Designing a minibinder against GrpB

The target is the glutamate-rich protein GrpB from Alkalihalophilus pseudofirmus. Its site spans strands, loops and neighbouring helices, mixing hydrophobic side chains with charged ones.

Target sequence: MLGVNKGEVILVTHSENWKRLFDKEKSLLETIIGEQVKDIQQFGSTAIKGIEAKPIIDILVGVESLKDVEKFNNERLKEAGYYHLSRVQIDGKEVFAKFTDLENLTKTHILHVVEYQGDWWNEHISFRDYLNANPLVSKEYESLKKNLAEKYPNDEHSYTNEKKQFVDEILNEM

Starting binder sequence: MTRAERDRADIKAIIRLARAAGLTDSQIIGLLAYFLSNDDADDDNYPPVTFTLEELREAIAKARR

Here is the predicted structure of the unmutated complex.
Amino acid sequence: MLGVNKGEVILVTHSENWKRLFDKEKSLLETIIGEQVKDIQQFGSTAIKGIEAKPIIDILVGVESLKDVEKFNNERLKEAGYYHLSRVQIDGKEVFAKFTDLENLTKTHILHVVEYQGDWWNEHISFRDYLNANPLVSKEYESLKKNLAEKYPNDEHSYTNEKKQFVDEILNEM
Amino acid sequence: MTRAERDRADIKAIIRLARAAGLTDSQIIGLLAYFLSNDDADDDNYPPVTFTLEELREAIAKARR
Repeated sequence: MLGVNKGEVILVTHSENWKRLFDKEKSLLETIIGEQVKDIQQFGSTAIKGIEAKPIIDILVGVESLKDVEKFNNERLKEAGYYHLSRVQIDGKEVFAKFTDLENLTKTHILHVVEYQGDWWNEHISFRDYLNANPLVSKEYESLKKNLAEKYPNDEHSYTNEKKQFVDEILNEM
Repeated sequence: MTRAERDRADIKAIIRLARAAGLTDSQIIGLLAYFLSNDDADDDNYPPVTFTLEELREAIAKARR
């Protein structure tokens, strides 16, 4: 089951269904934005075998230029539950989120739109692949996330900020 | 007030005002996504986004057009 309510930090046991749910969503996205994208891949913790993660599927969407986001059919994206998070100001990335619940802002999927084979794309794909190739490192990452979720069960910002420090350390080891 | 309590209060206020103005559920989700976005992907952190009642009223009026 996918979905995390706004502001909550919940980790669940890895589900083999997450890959299938990603494949289903990739097919849907291809019908909506496929003409504007070079590739669509799963990344983030749900794409790392054998570790707990928030039940939210992170999707990396590679475009030739971020200007191509202007060509996305926003009406069809909204019909599929995707909303552009336009107040998020990250250089080199545009973010959309799929919401299934109005009152809790329950998110099930996040689209991270970046330049195909650019720095963001390569870094996130390499991180995923490194952890899948190094089970001991992925277990260290899992242990960190579990500790942070216990420390910050209702503070998504603190959870994310402290998690980023470890992610940066892993990236330097690669 | 905790961050989670503030978020819940903000969600209720946005829904209440937007429904009173006749917005659809899709439009209300759009407002919530716009005003309450602080999404994280594994290595990302966004600063908290705050807004005023005036900003919310202006966004509701714009969505009705």

The binder meets the site with two helices and a long, acidic loop. Helix 1 touches target K6 and E103, helix 2 lies across target Y83, F99 and L102, and the loop reaches target V88, I90 and K163. The binder has 65 residues, so higher numbers always belong to the target.

Each variant mutates the parent sequence, meaning the best binder so far, and is compared with it. All structures and binding effects are computed, not measured, and may be mistaken.

The binder with F35->D is predicted to underperform the parent sequence by a wide margin. F35, in helix 2, rests against target R87. Aspartate might seem a natural partner for arginine, but the variant cannot be placed reliably on the target. The ring may be needed to cover R87 or to support the binder's own fold.

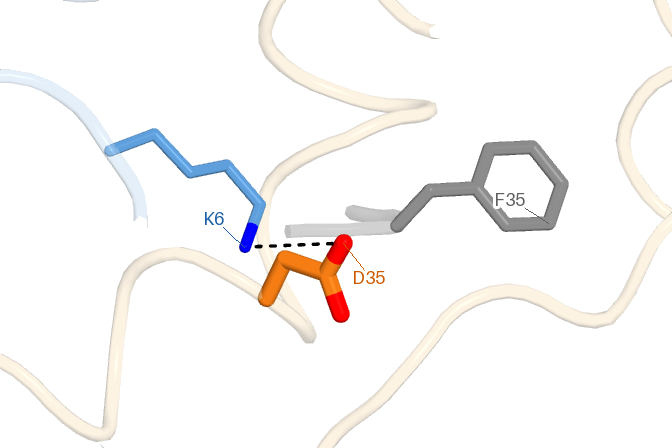
F35->D near target K6, with the old binder laid onto the new pose, the old side chain gray, the new one orange and the target blue. Only one of the repeated predictions is pictured each time, with dashes for its possible hydrogen bonds; some don't hold up in repeat predictions, and the text doesn't count them.

Per the model, N38->G + D42->V probably lowers affinity for the target. Binder N38 gives up its hydrogen bond to target K6, and the glycine backbone bonds to K107. Position 42 trades a salt bridge with K163 for packing against target F43, H124 and V167. Helix 1 also leaves E103, so the new packing may not repay the losses.

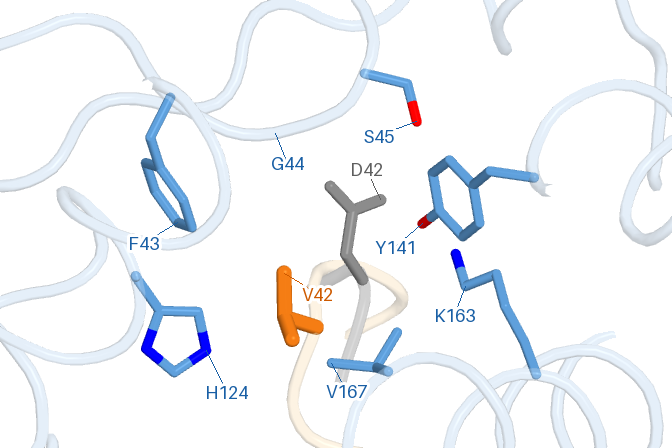
D42->V among target F43, H124, Y141, K163 and V167.

The S26->E + N38->G variant's predicted binding parallels that of the parent sequence. Binder position 26 loses its hydrogen bonding to Y83 and puts a carboxylate near target E75, while G38 only grazes V88. The binder shifts, and a new backbone hydrogen bond between its A4 and target N154 may offer some compensation.

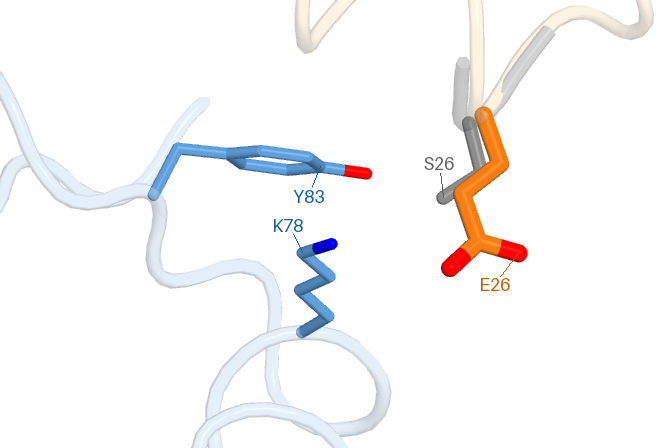
S26->E beside target K78 and Y83.

Following I11->Y + V49->E, the complex is expected to be less stable. In the parent sequence, I11 lies against target E103 and V49 against R87. The variant has no dependable pose, so new contacts cannot be read. Either the bulkier ring or the added charge could be responsible.

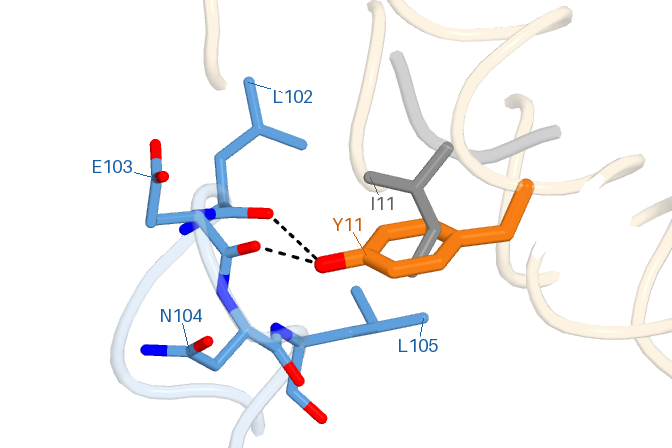
I11->Y beside target L102, E103, N104 and L105.

The binder with S37->G is predicted to outbind the parent sequence. Serine sits against target L85, whereas glycine only brushes L85 and V88, and binder D43 gains a salt bridge to K163. Glycine allows backbone angles that other residues resist, so just after helix 2 it may help the loop settle. The mutation is carried forward.

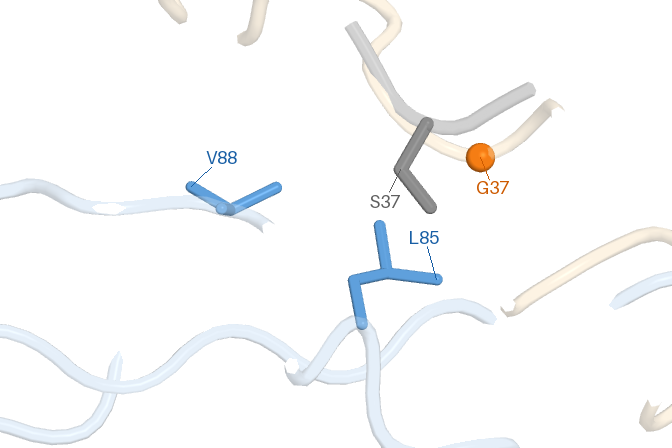
S37->G next to target L85 and V88.

In the model, S26->E alone probably does not alter affinity. The hydrogen bonding to target Y83 again disappears, leaving the glutamate in glancing contact with K78 and Y83. Elsewhere, binder R3 pairs with E156 as D43 lets go of K163, and these changes may roughly cancel.

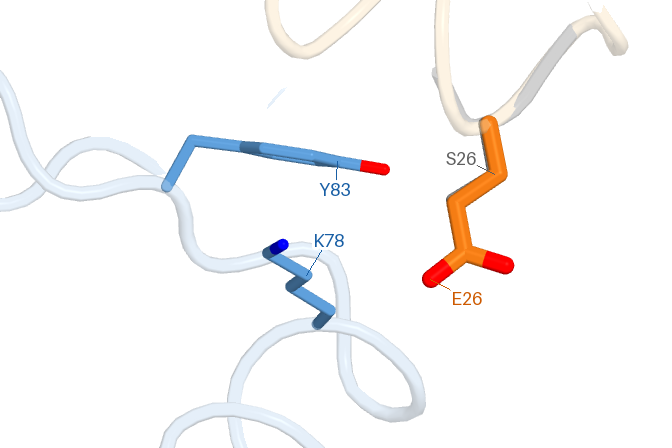
S26->E with target K78 and Y83.

The I29->M + T50->D variant outperforms the parent sequence in predicted binding. Methionine keeps the isoleucine's contacts with target Y83, F99 and L102 and also reaches D101, as suits a longer, flexible chain on a broad patch. Position 50 bonds to R87 through its backbone both before and after, and binder D43 moves from K163 to H124. Neither mutation is tested alone, so the credit is unresolved; both are kept.

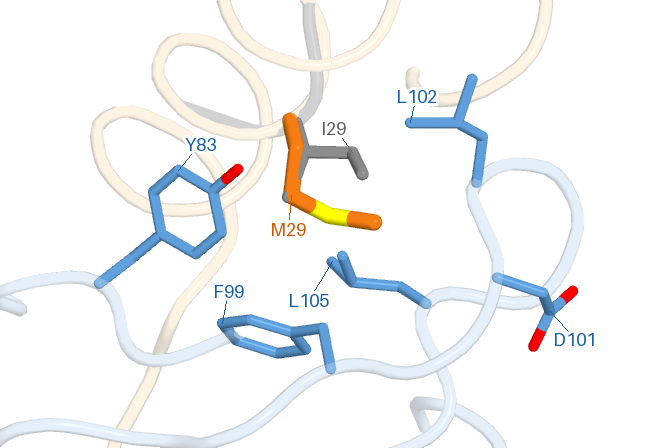
I29->M against target Y83, F99, D101, L102 and L105.

With N45->I + V49->Y, the modelled complex is about equally stable. Binder position 45 exchanges hydrogen bonds to H157 and N161 for packing against T160, N161 and K164. The tyrosine stays on R87 and adds V88, bonding to its backbone. The extra packing may simply offset the lost polar contacts, and the parent sequence stands.

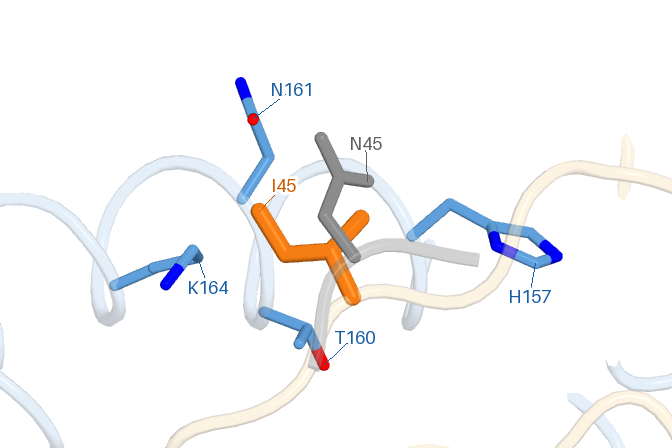
N45->I near target H157, T160, N161 and K164.

The binder with D25->L + A33->W is predicted to fall far short of the parent sequence. Binder D25 normally touches L102, and A33 tucks against Y83 and F99; with both replaced, no convincing pose emerges. Tryptophan plausibly cannot fit where a methyl group meets the target's rings, although the leucine may share the blame.

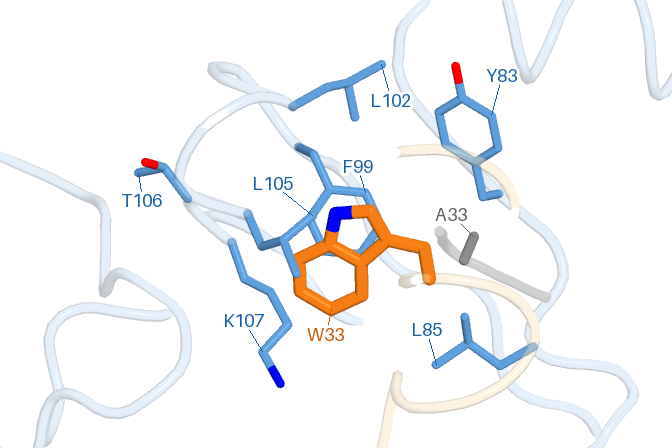
A33->W amid target Y83, L85, F99, L102 and L105.

By the model's estimate, A41->V + Y46->N probably boosts affinity slightly. Binder A41 only skims K93, H112 and T160, whereas valine nestles against V88, I90 and V95, a good chemical match for a small branched hydrophobe. Asparagine keeps the tyrosine's contact with V88 but gives up I90. Valine is the tempting explanation, though it is not isolated, and both mutations enter the parent sequence.

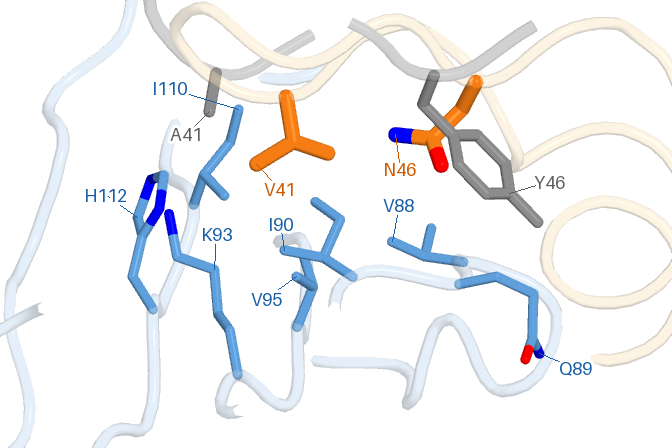
A41->V + Y46->N near target V88, I90, K93, V95 and H112.

On this background, the S26->E variant's computed binding is level with that of the parent sequence. The backbone hydrogen bond to target Y83 survives, the serine hydroxyl's bond goes, and the glutamate approaches the like charge of E75. The hydroxyl seems dispensable, but replacing it brings no benefit.

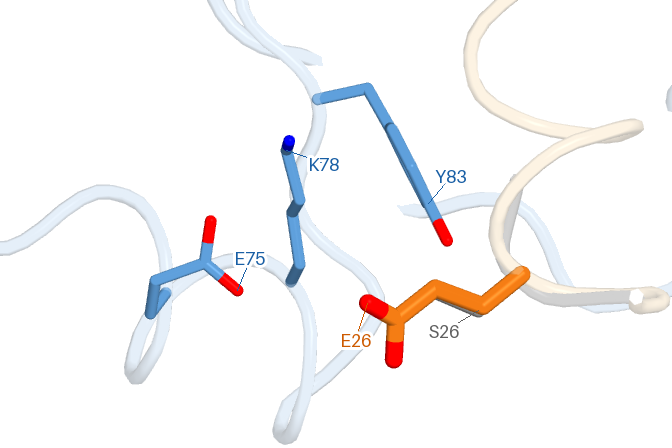
S26->E near target E75, K78 and Y83.

After D40->V + P47->H, the complex is predicted to be about as stable as before. Binder D40 hydrogen bonds to H157 and T160 but sits close to acidic E156. Valine instead lies against target K6 and K107, with a backbone bond to the latter, so relief of repulsion may balance the lost bonds. Neither residue at position 47 holds a steady target contact.

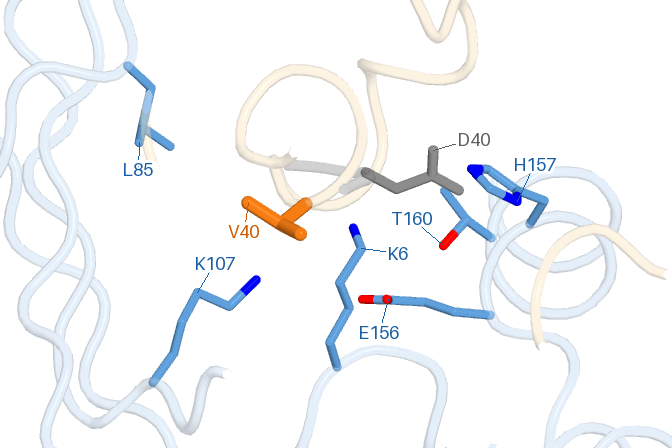
D40->V with target K6, K107, E156, H157 and T160.

The binder with D44->S + P48->A is expected to match the parent sequence. Position 44 moves from target I90 to K164, while position 48 remains at the fringe of H157. Binder R3 gains a salt bridge to D155 and I15 leaves E103. Neither replaced side chain appears essential.

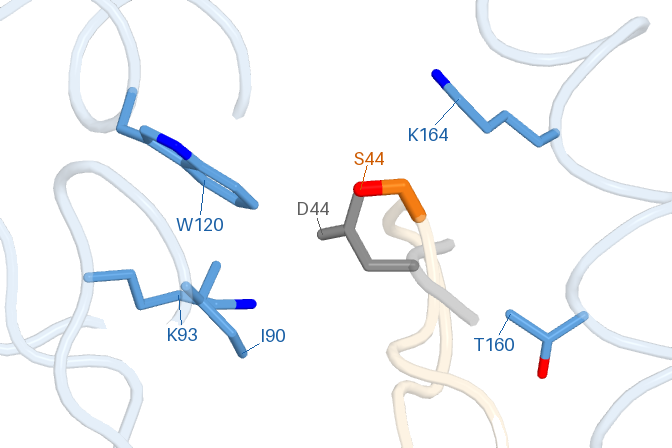
D44->S among target I90, K93, W120, T160 and K164.

Per the model, D44->S by itself probably leaves affinity unchanged. The serine loses target I90 and makes only passing contact with K93, W120, T160 and K164. The salt bridge from binder D43 to K163 also goes, suggesting that this part of the loop can rearrange at little cost.

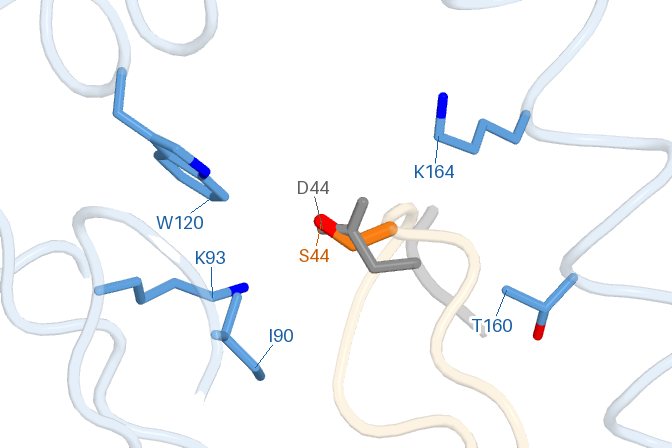
D44->S alone, with target I90, K93, W120, T160 and K164.

The L32->Q variant's predicted binding is on a par with that of the parent sequence. Leucine lies against target L102 and L105. Glutamine keeps the L105 contact and hydrogen bonds to the backbone of L102, so a polar residue seems acceptable here when its amide finds a partner.

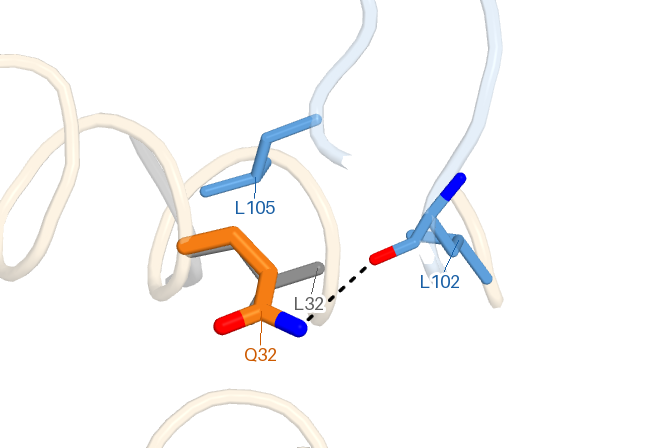
L32->Q beside target L102 and L105.

Following S26->L + P48->T, the computed stability of the complex is essentially the same. Leucine has no hydroxyl to offer target Y83, but it retains the backbone bond and leans on K78. Threonine, like proline, hardly reaches H157. Both positions look permissive, and neither mutation is kept.

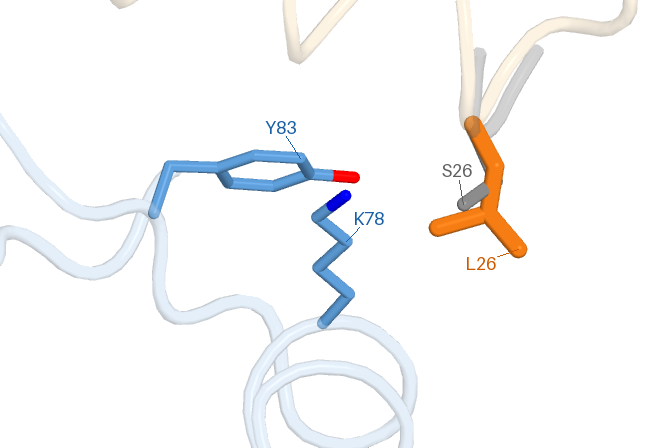
S26->L beside target K78 and Y83.

The binder with M29->V + D43->Q is predicted to underperform the parent sequence. Valine still touches Y83, F99 and L102 but no longer reaches D101, and binder I28 comes off L102. Glutamine stays against V167 without the salt bridge to K163. Other variants lose that bridge harmlessly, which points to the shortened side chain at position 29 without proving it responsible.

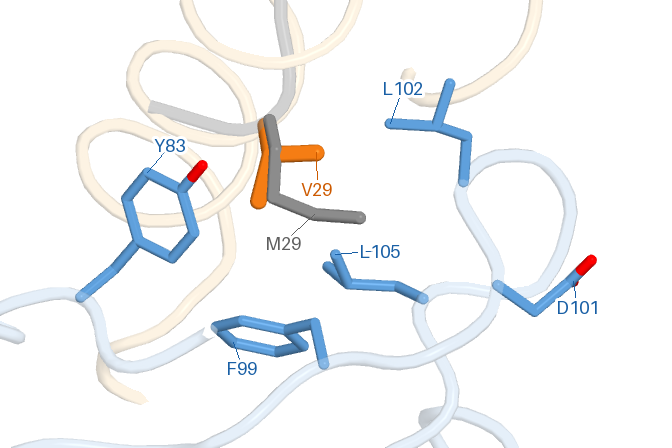
M29->V against target Y83, F99, D101, L102 and L105.

According to the model, L36->Q + F51->E probably lowers affinity sharply. Binder L36 meets target K6 through packing and a backbone hydrogen bond; glutamine turns to L85, F99 and K107, and the binder shifts. Binder F51 scarcely touches R87, and its replacement has no stable target contact. Any cost at position 51 may therefore arise within the binder's own fold.

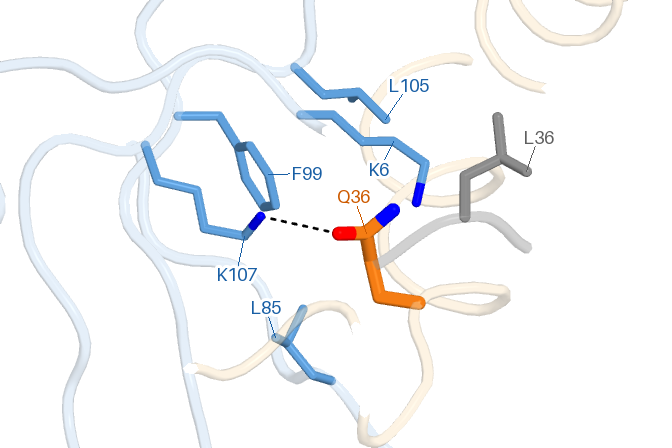
L36->Q among target K6, L85, F99, L105 and K107.

The P48->Y variant's modelled binding parallels that of the parent sequence. Proline only grazes target H157, and tyrosine finds no lasting partner. Contacts reshuffle elsewhere, but the ring itself seems to add nothing to the interface, so proline stays.

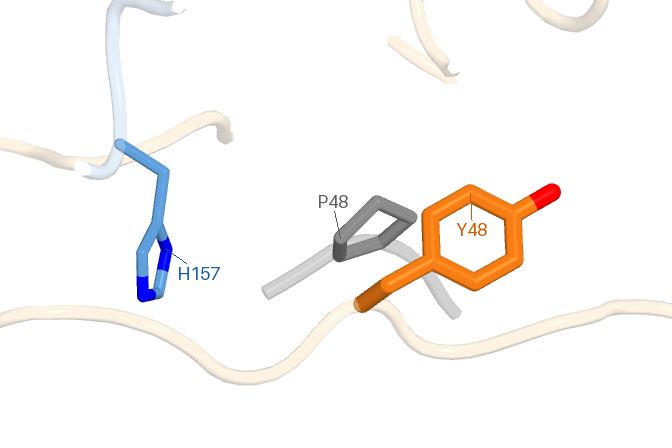
P48->Y near target H157.

The best design overall carries I29->M + S37->G + A41->V + Y46->N + T50->D. It is predicted to bind far better than the starting binder, with moderate confidence in the modelled interface.

Final binder sequence: MTRAERDRADIKAIIRLARAAGLTDSQIMGLLAYFLGNDDVDDDNNPPVDFTLEELREAIAKARR

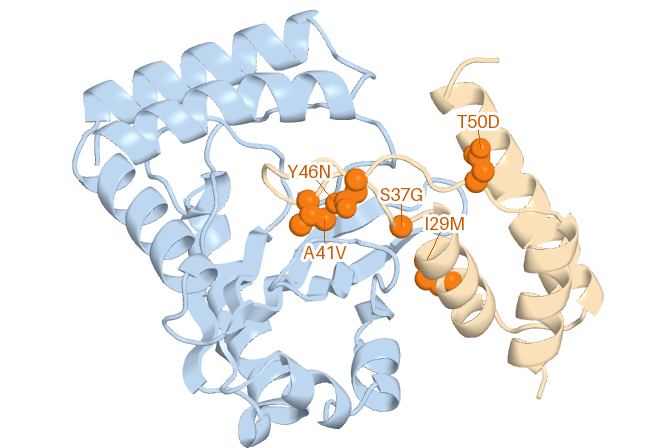
The final complex, with the target pale blue, the binder pale orange and side chains that differ from the start as orange spheres.

Against this target, the predictions favor a largely hydrophobic helix 2 laid over target Y83, F99, L102 and L105. The preferred designs have a long, flexible methionine at binder position 29, a small alanine at 33 and a leucine at 36 against target K6, while binder I11 and I15 cover E103. In the loop, they favor glycine at 37, the only gain traced to a single mutation, and, more weakly, valine at 41 facing target V88, I90 and V95 together with asparagine at 46. Binder aspartates at 39 and 43 complement target K6, K107 and K163, though individual salt bridges come and go. Binder positions 26, 44 and 48 tolerate the replacements tried, and 32 accepts glutamine.

The predictions argue most directly against replacing binder F35 with aspartate, even though its ring is not a steady contact in the final interface. On the less certain evidence of paired mutations, they also disfavor bulky rings at 11 and 33, valine at 29 or 42, glutamine at 36, and glutamate in place of the hydrophobic residues at 49 and 51. Target R87 nearby is not reason enough to trade a hydrophobic side chain for an acid.